# Designing a minibinder against a Methanospirillum phosphatase domain

The target is a Methanospirillum protein containing a tyrosine-specific protein phosphatase domain. The site combines a β-strand available for backbone pairing with neighboring loops and helices that carry both nonpolar and charged side chains.

Target sequence: MPGRYESITEFDARILRLSIRHVVCLTPIKEVIDKSPDYYSSISTGKHPWLFHHFPISDYGVPDDRDTFLFLSELMAKSIFAGDAVLVHCGAGIGRTGTFAIVLVMALGMSRQDGAAAVRMADAEPEGMGQRVLIDWCADELRKKSEIEETCKSE

Starting binder, 92 residues: RRRRRSAFWYIIALGDDADDRYIQLRATLERDAGRGRYRVRYEIAAGSGGGSRRRVRSRDYDDDDVADFLASLSPEARRLWRRFLEEDEEER

Here is the predicted structure of the unmutated complex.
Amino acid sequence: MPGRYESITEFDARILRLSIRHVVCLTPIKEVIDKSPDYYSSISTGKHPWLFHHFPISDYGVPDDRDTFLFLSELMAKSIFAGDAVLVHCGAGIGRTGTFAIVLVMALGMSRQDGAAAVRMADAEPEGMGQRVLIDWCADELRKKSEIEETCKSE
Amino acid sequence: RRRRRSAFWYIIALGDDADDRYIQLRATLERDAGRGRYRVRYEIAAGSGGGSRRRVRSRDYDDDDVADFLASLSPEARRLWRRFLEEDEEER
């Protein structure tokens, strides 16, 4: 999240340099306003050259709506396969960001263990049992969806 | 026998600092026609704080087992990987 260490101008430059099309913001709007008022102004106007996806999760928390969380990660995986790059952030970029990133790389076809290892190489990881349980649930749902689709296409 | 490689680049930028944290994924399909199998190879580049680390993981699939690999993927991912398989078959 742009703010203390990255201005909104520096953020936009990074977006362009990395060819990022989608920004997933896991930060509750009150935390965005408090920590990054210029970012709040930018997302409020909608006049940015990238797509904003807001899915607020409390710090150290998990979403109440797990189905939408998983759907968003699958949507981002689809965008990545289409050639887009995705930026995921929260406040600190550790727990909430790490949790979404693991689910995203699983949707890209990595195992849970390989996905968690990749995310940990970028110094992010689930924080607490709730986030680990969410990842397990997402992994099981992704497996179920793949089994159903293969059955429908086996003919 | 000549192996074919195909690669995807996927960029997942993490965190809120410029160039601080990232994950890049490159997945390739390698054909070992002499052994009747495919190898899926993941090259993972990740970094933070100005350093980077790289990890390579591979799984081998017999020709029958590649269907299980495809079945584990989202519909979009499966379509892209099937295109790789079709291109590999055309080059045989």
């Amino acid at each position: 999240m742009p703010g203390r260490y990255e201005s909104i101008t520096e953020f936009d430059a990074r977006i362009l340099r990395l060819s990022i099309r989608h920004v997933v913001c896991l930060t509750p709007i009150k935390e965005v306003i408090d920590k990054s008022p210029d970012y709040y102004s930018s997302i409020s106007t909608g006049k940015h050259p990238w797509l904003f996806h807001h899915f607020p999760i409390s710090d150290y928390g998990v979403p109440d709506d797990r189905d939408t969380f998983l759907f968003l990660s699958e949507l981002m995986a689809k965008s990545i396969f289409a050639g887009d790059a995705v930026l995921v952030h929260c406040g600190a970029g550790i727990g909430r960001t790490g949790t979404f990133a693991i689910v995203l790389v699983m949707a890209l076809g990595m195992s849970r263990q390989d996905g968690a290892a990749a995310v940990r190489m970028a110094d992010a990881e689930p924080e607490g049992m709730g986030q680990r349980v969410l990842i397990d649930w997402c992994a099981d749902e992704l497996r179920k969806k793949s089994e159903i689709e293969e059955t429908c296409k086996s003919e | 026998r000549r192996r074919r490689r195909s690669a995807f680049w996927y960029i997942i930028a993490l965190g809120d600092d410029a160039d601080d944290r990232y994950i890049q994924l490159r997945a390739t399909l390698e054909r070992d026609a002499g052994r009747g199998r495919y190898r899926v190879r993941y090259e993972i580049a990740a970094g933070s704080g100005g350093g980077s680390r790289r990890r390579v993981r591979s799984r081998d699939y017999d020709d029958d087992d590649v269907a299980d690999f495809l079945a584990s993927l989202s519909p979009e991912a499966r379509r892209l990987w099937r295109r790789f398989l079709e291109e590999d078959e055309e080059e045989r």

All structures and outcomes here come from computation, not from laboratory measurement. Each mutant is built on the best design so far, the incumbent, and compared with it. Target residues are labelled as such, and all others belong to the binder.

## A18P

Q: What does proline do in the loop after the binder's first strand?

A: A18P is a predicted gain and becomes the incumbent. Alanine only grazes target R14, whereas proline rests against target R14, L18, I20 and L87. Its ring probably fills this largely nonpolar patch while stiffening the loop. Neighboring D17 gains a salt bridge to target R14.

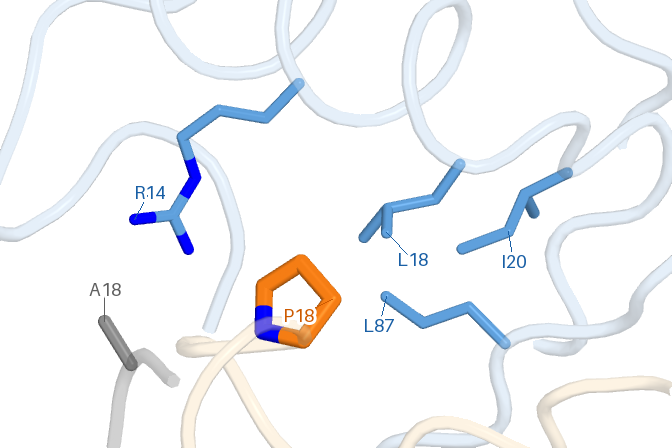
A18P beside target R14, L18, I20 and L87, with the old side chain gray, the new one orange and target residues blue. Each close-up shows one of several predicted models, with close polar atoms joined by dashes; a bond that most other predictions lack is treated as absent in the text.

## I44V+S52R+S74P

Q: How do two strand changes and a loop proline fare together?

A: The mutant ranks better, and all three changes are kept. S74 hardly reaches the target, but P74 nestles against target A107 and L142. Position 44, in the third strand, trades target M110 and D114 for target A118, while position 52 has no lasting contact either way. The new packing may help, though no change is tested alone.

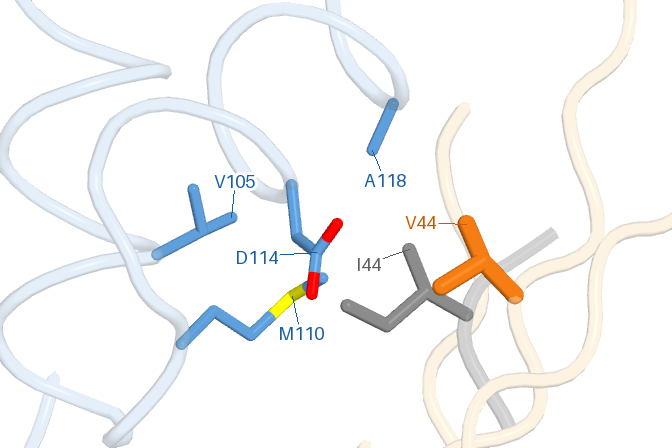
I44V among target V105, M110, D114 and A118.

## P75R

Q: What follows when arginine replaces the proline opening the second helix?

A: The calculation strongly disfavors P75R. Arginine forms a salt bridge with target E149 but gives up proline's packing on target K145, and R79 loses its own bridge to target E149. Proline's rigid shape may be what positions this helix.

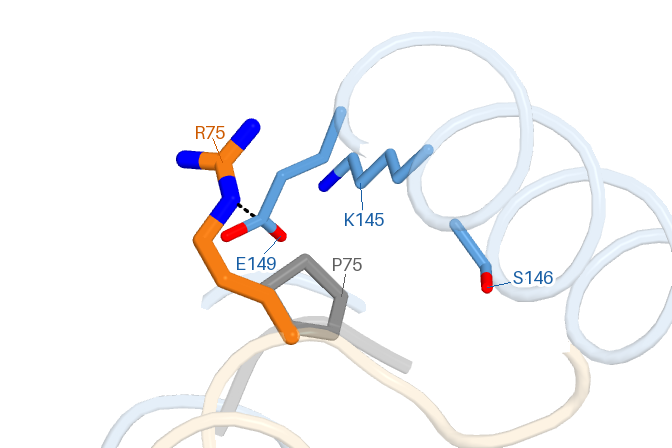
P75R near target K145, S146 and E149.

## D17N+V44A+P75V

Q: How does valine at 75 do alongside a neutral 17 and a smaller 44?

A: The result is a large predicted loss. N17 hydrogen-bonds to target R14, and position 44 shifts from target A118 to target M121. Position 75 again loses target K145, which suggests a role for proline, although the other changes may contribute.

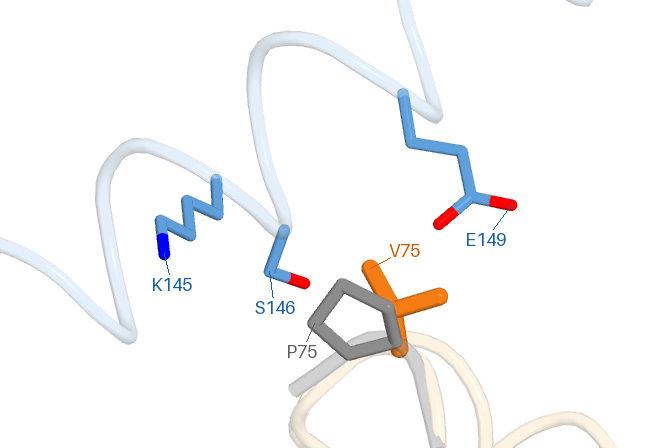
P75V near target K145, S146 and E149.

## A46P

Q: What does proline do in the third strand?

A: A46P ranks far worse. Alanine lies against target M121 and A122, whereas proline keeps no stable contact and the binder shifts. Lacking a backbone NH, proline probably distorts the strand.

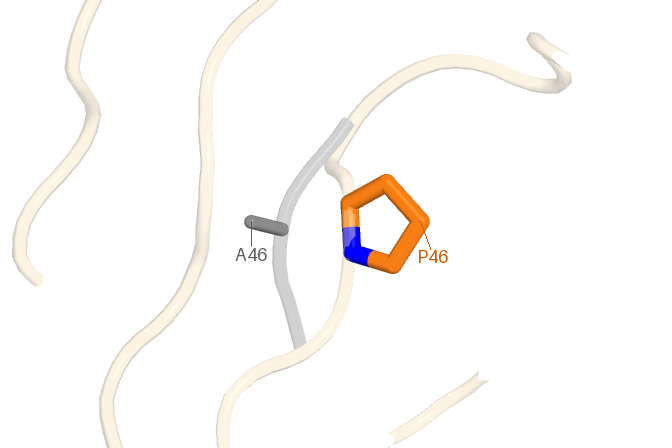
A46P with the old binder overlaid on the new pose and no target residue near enough to draw.

## L73K

Q: How does lysine fare in the loop between the helices?

A: L73K is far inferior by the score. Leucine's backbone hydrogen-bonds to target S146, while lysine bonds to the backbone of target G109 instead. A71 also loses its bond to target S146, so the charged side chain may unsettle the loop.

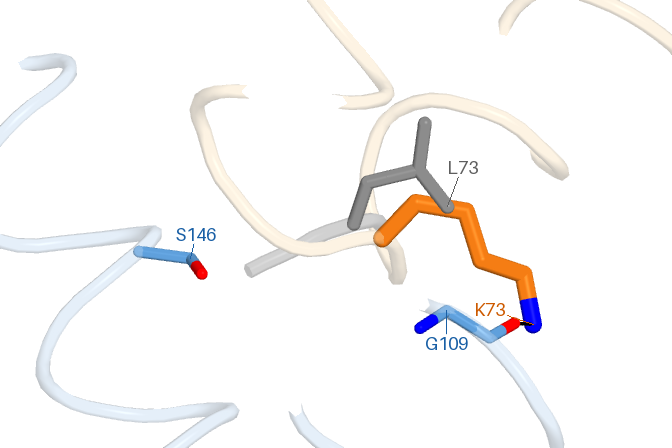
L73K beside target G109 and S146.

## D16N+D17T+E76R

Q: What happens when three acidic side chains are replaced?

A: This mutant is predicted to be very harmful. Position 16 loses its hydrogen bonds to target M1 and R14, T17 makes only glancing contacts, and R76 abandons glutamate's packing on target K78 and F81. P18 also leaves its nonpolar patch. With both loop and helix disturbed, no single change can be blamed.

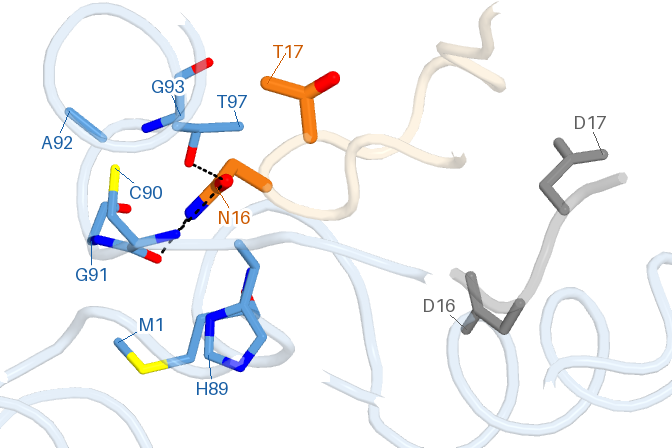
D16N+D17T near target M1, H89, C90 and G91, with the old binder overlaid on the new pose.

## R21G

Q: What comes of removing this second-strand side chain?

A: R21G ranks worse. Arginine hydrogen-bonds to the backbone of target G93, A122 and D123, which glycine has no side chain to reach. A13 also loses its pairing with target V86 and V88, suggesting that arginine helps seat the sheet.

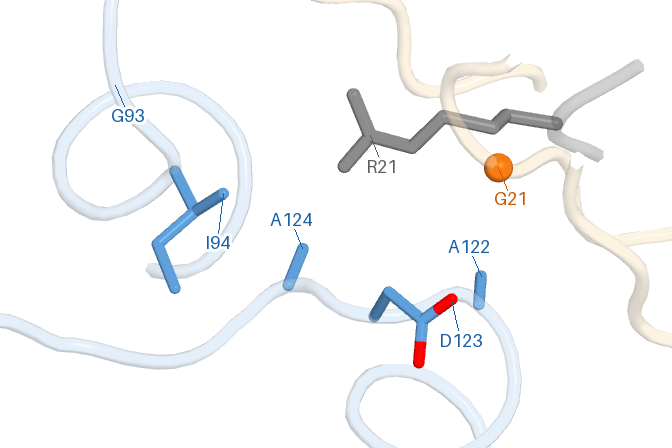
R21G beside target G93, I94, A122, D123 and A124.

## Y10R+D20E+L80H

Q: How does a mutant spanning strand, loop and helix compare?

A: It is superior by the score and becomes the incumbent. Y10 merely brushes target A85, whereas R10 lies against target G83. H80 retains leucine's contact with target F81, and position 20 stays off the interface. R53 loses a salt bridge to target D123, so the contacts are mixed and the credit cannot be assigned.

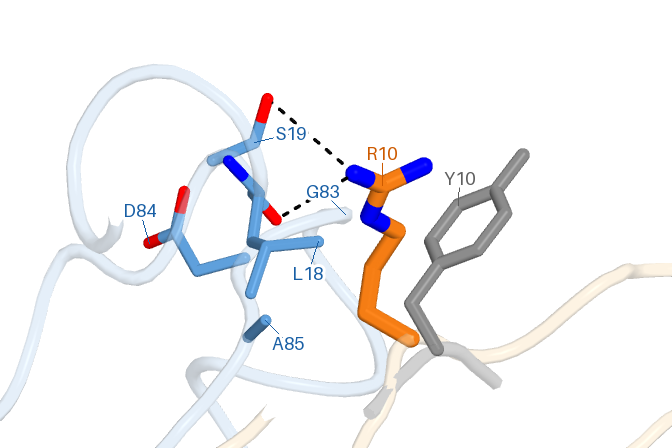
Y10R near target G83, D84 and A85.

## R41S

Q: What does serine do in place of this third-strand arginine?

A: R41S is predicted to be helpful and is carried forward. Neither residue holds a contact with the target. However, neighboring Y42 gains packing on target G109 and M110, and R10 bonds to the backbone of target G83, so the effect is presumably indirect.

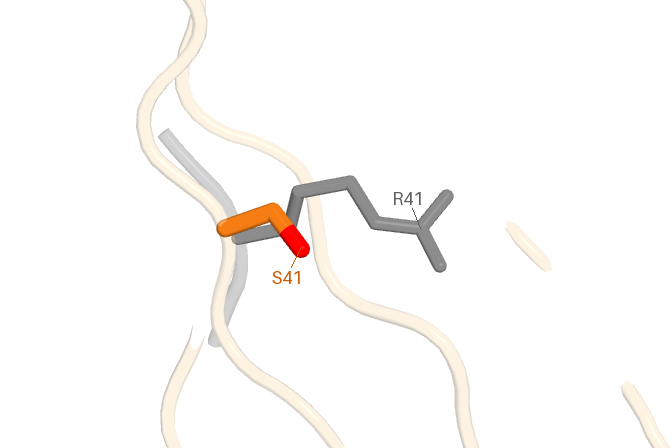
R41S, with no target residue near enough to draw.

## A13S

Q: What does an added hydroxyl do in the first strand?

A: A13S is a predicted loss. Alanine pairs through its backbone with target V86 and V88 and touches target L87. Serine loses those interactions, perhaps because its hydroxyl fits poorly in a tight, nonpolar space.

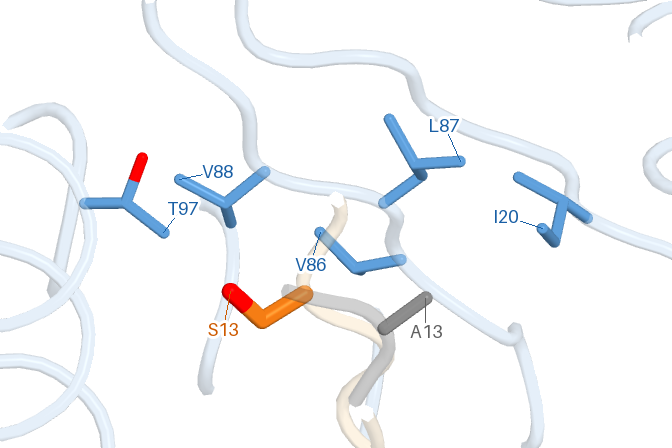
A13S among target I20, V86, L87, V88 and T97.

## R21L+V44M+A77R

Q: How do leucine at 21 and longer side chains at 44 and 77 fare?

A: The mutant ranks far worse, and its placement is too uncertain for contacts to be read. Leucine cannot supply R21's side-chain hydrogen bonds. In the incumbent, V44 sits against target M110 and A118, and A77 against target F81 and L108, so crowding is another possible cause.

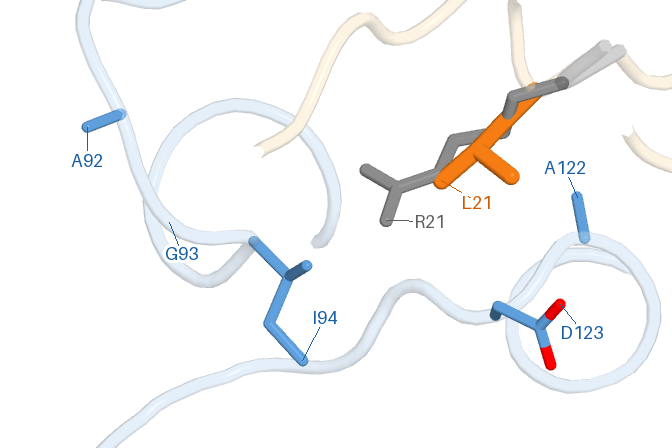
R21L near target A92, G93, I94, A122 and D123.

## E76A

Q: What happens when this helix glutamate is shortened?

A: E76A is predicted to be harmless, ranking about level with the incumbent, which stays. Alanine keeps the contact with target F81 but loses target K78. The acidic group therefore seems dispensable.

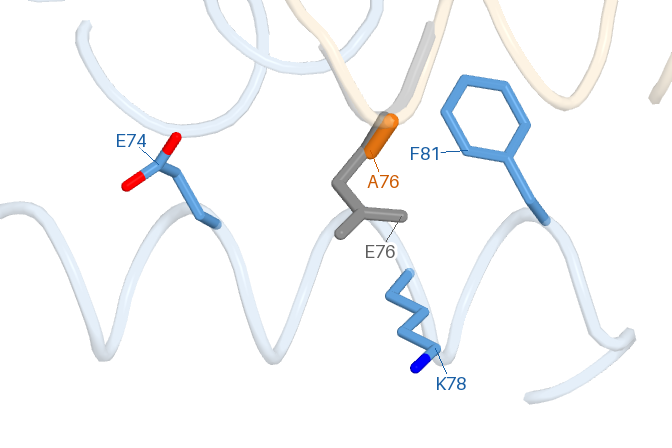
E76A beside target E74, K78 and F81.

## S6G+A7R+A13L

Q: How do three changes in the first strand compare?

A: The mutant is disfavored by the calculation. Positions 6 and 7 remain off the interface. L13 reaches target T97, but its pairing with target V86 and V88 is lost and the binder shifts. Together with A13S, this suggests little room at 13, though leucine is not tested alone.

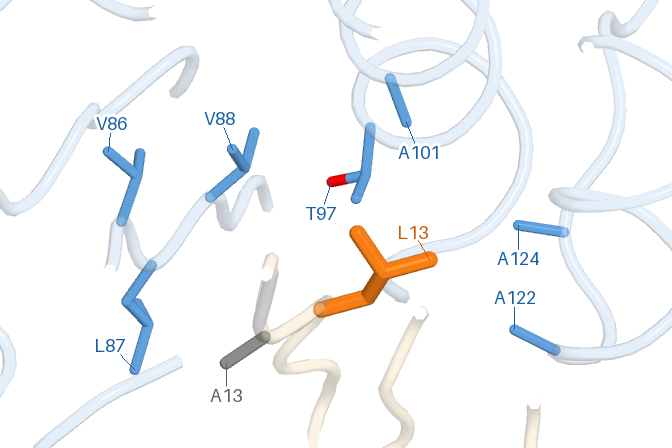
A13L among target V86, L87, V88 and T97.

## R54M

Q: What does methionine do in the fourth strand?

A: R54M is inferior by the score. Both residues only skim target M121, so local contacts do not explain the result. Farther away, R10 loses target G83 and D16 loses target P2.

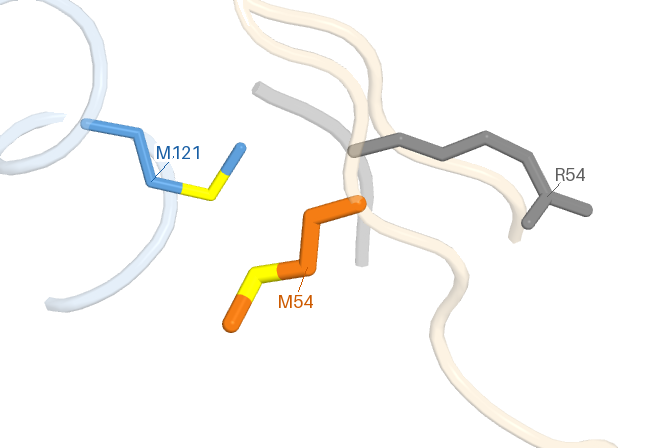
R54M beside target M121.

## L25K+P75L+E76Q

Q: What follows from a second-strand lysine and two helix changes?

A: A large predicted loss follows. L25 rests on target L108 and M110, a nonpolar surface that K25 no longer holds. L75 loses target K145, and Q76 loses target K78 and F81. The new charge and the missing proline are both plausible causes.

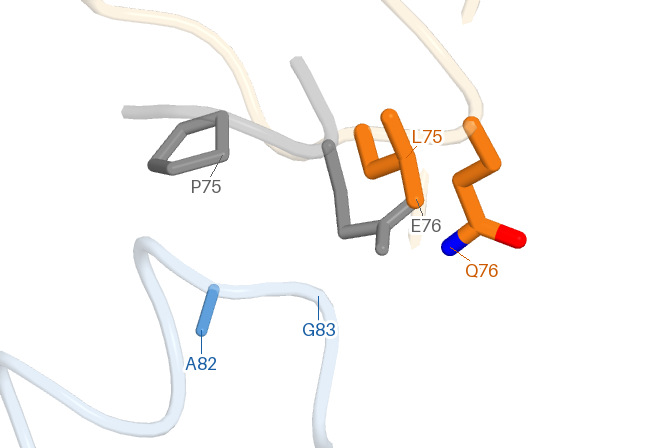
P75L+E76Q near target A82 and G83, with the old binder overlaid on the new pose.

## The final design

The best design carries A18P+I44V+S52R+S74P+Y10R+D20E+L80H+R41S. It ranks far better than the start, and its interface is predicted with confidence.

Final sequence: RRRRRSAFWRIIALGDDPDERYIQLRATLERDAGRGRYRVSYEVAAGSGGGRRRRVRSRDYDDDDVADFLASLPPEARRHWRRFLEEDEEER

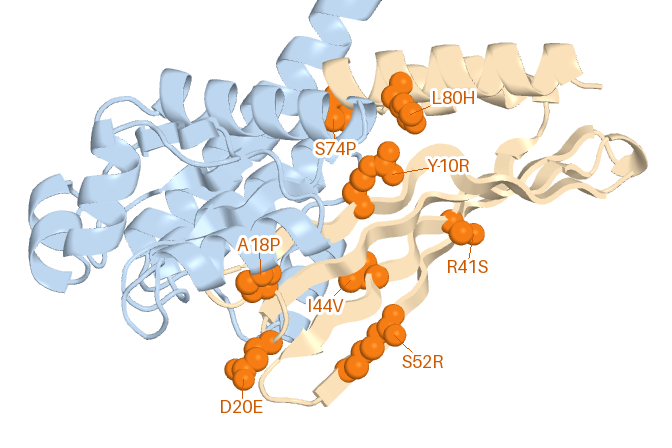
The final complex, with the target pale blue, the binder pale orange and side chains that differ from the start as orange spheres.

## What this target wants

The predictions favor a binder strand that pairs with target V86 and V88 through the backbone of I11, A13 and G15, with a small alanine at 13. Beyond it, they favor proline at 18 against target L18 and I20, and arginine at 21 to hydrogen-bond to the target backbone. The best design also keeps D17 and D19 opposite target R14 and R17.

Nonpolar L25, V44 and A46 cover target L108, M110, A118, M121 and A122. L73, P74 and P75 hold the turn into the second helix against target L142, K145 and S146, while A77 and H80 meet target F81. Position 76 tolerates alanine.

The calculation disfavors enlarging 13, stripping the side chain from 21, putting proline at 46 or lysine at 73, and replacing P75, even in exchange for a salt bridge. Positions with little contact also count: serine is favored over arginine at 41, and arginine over methionine at 54.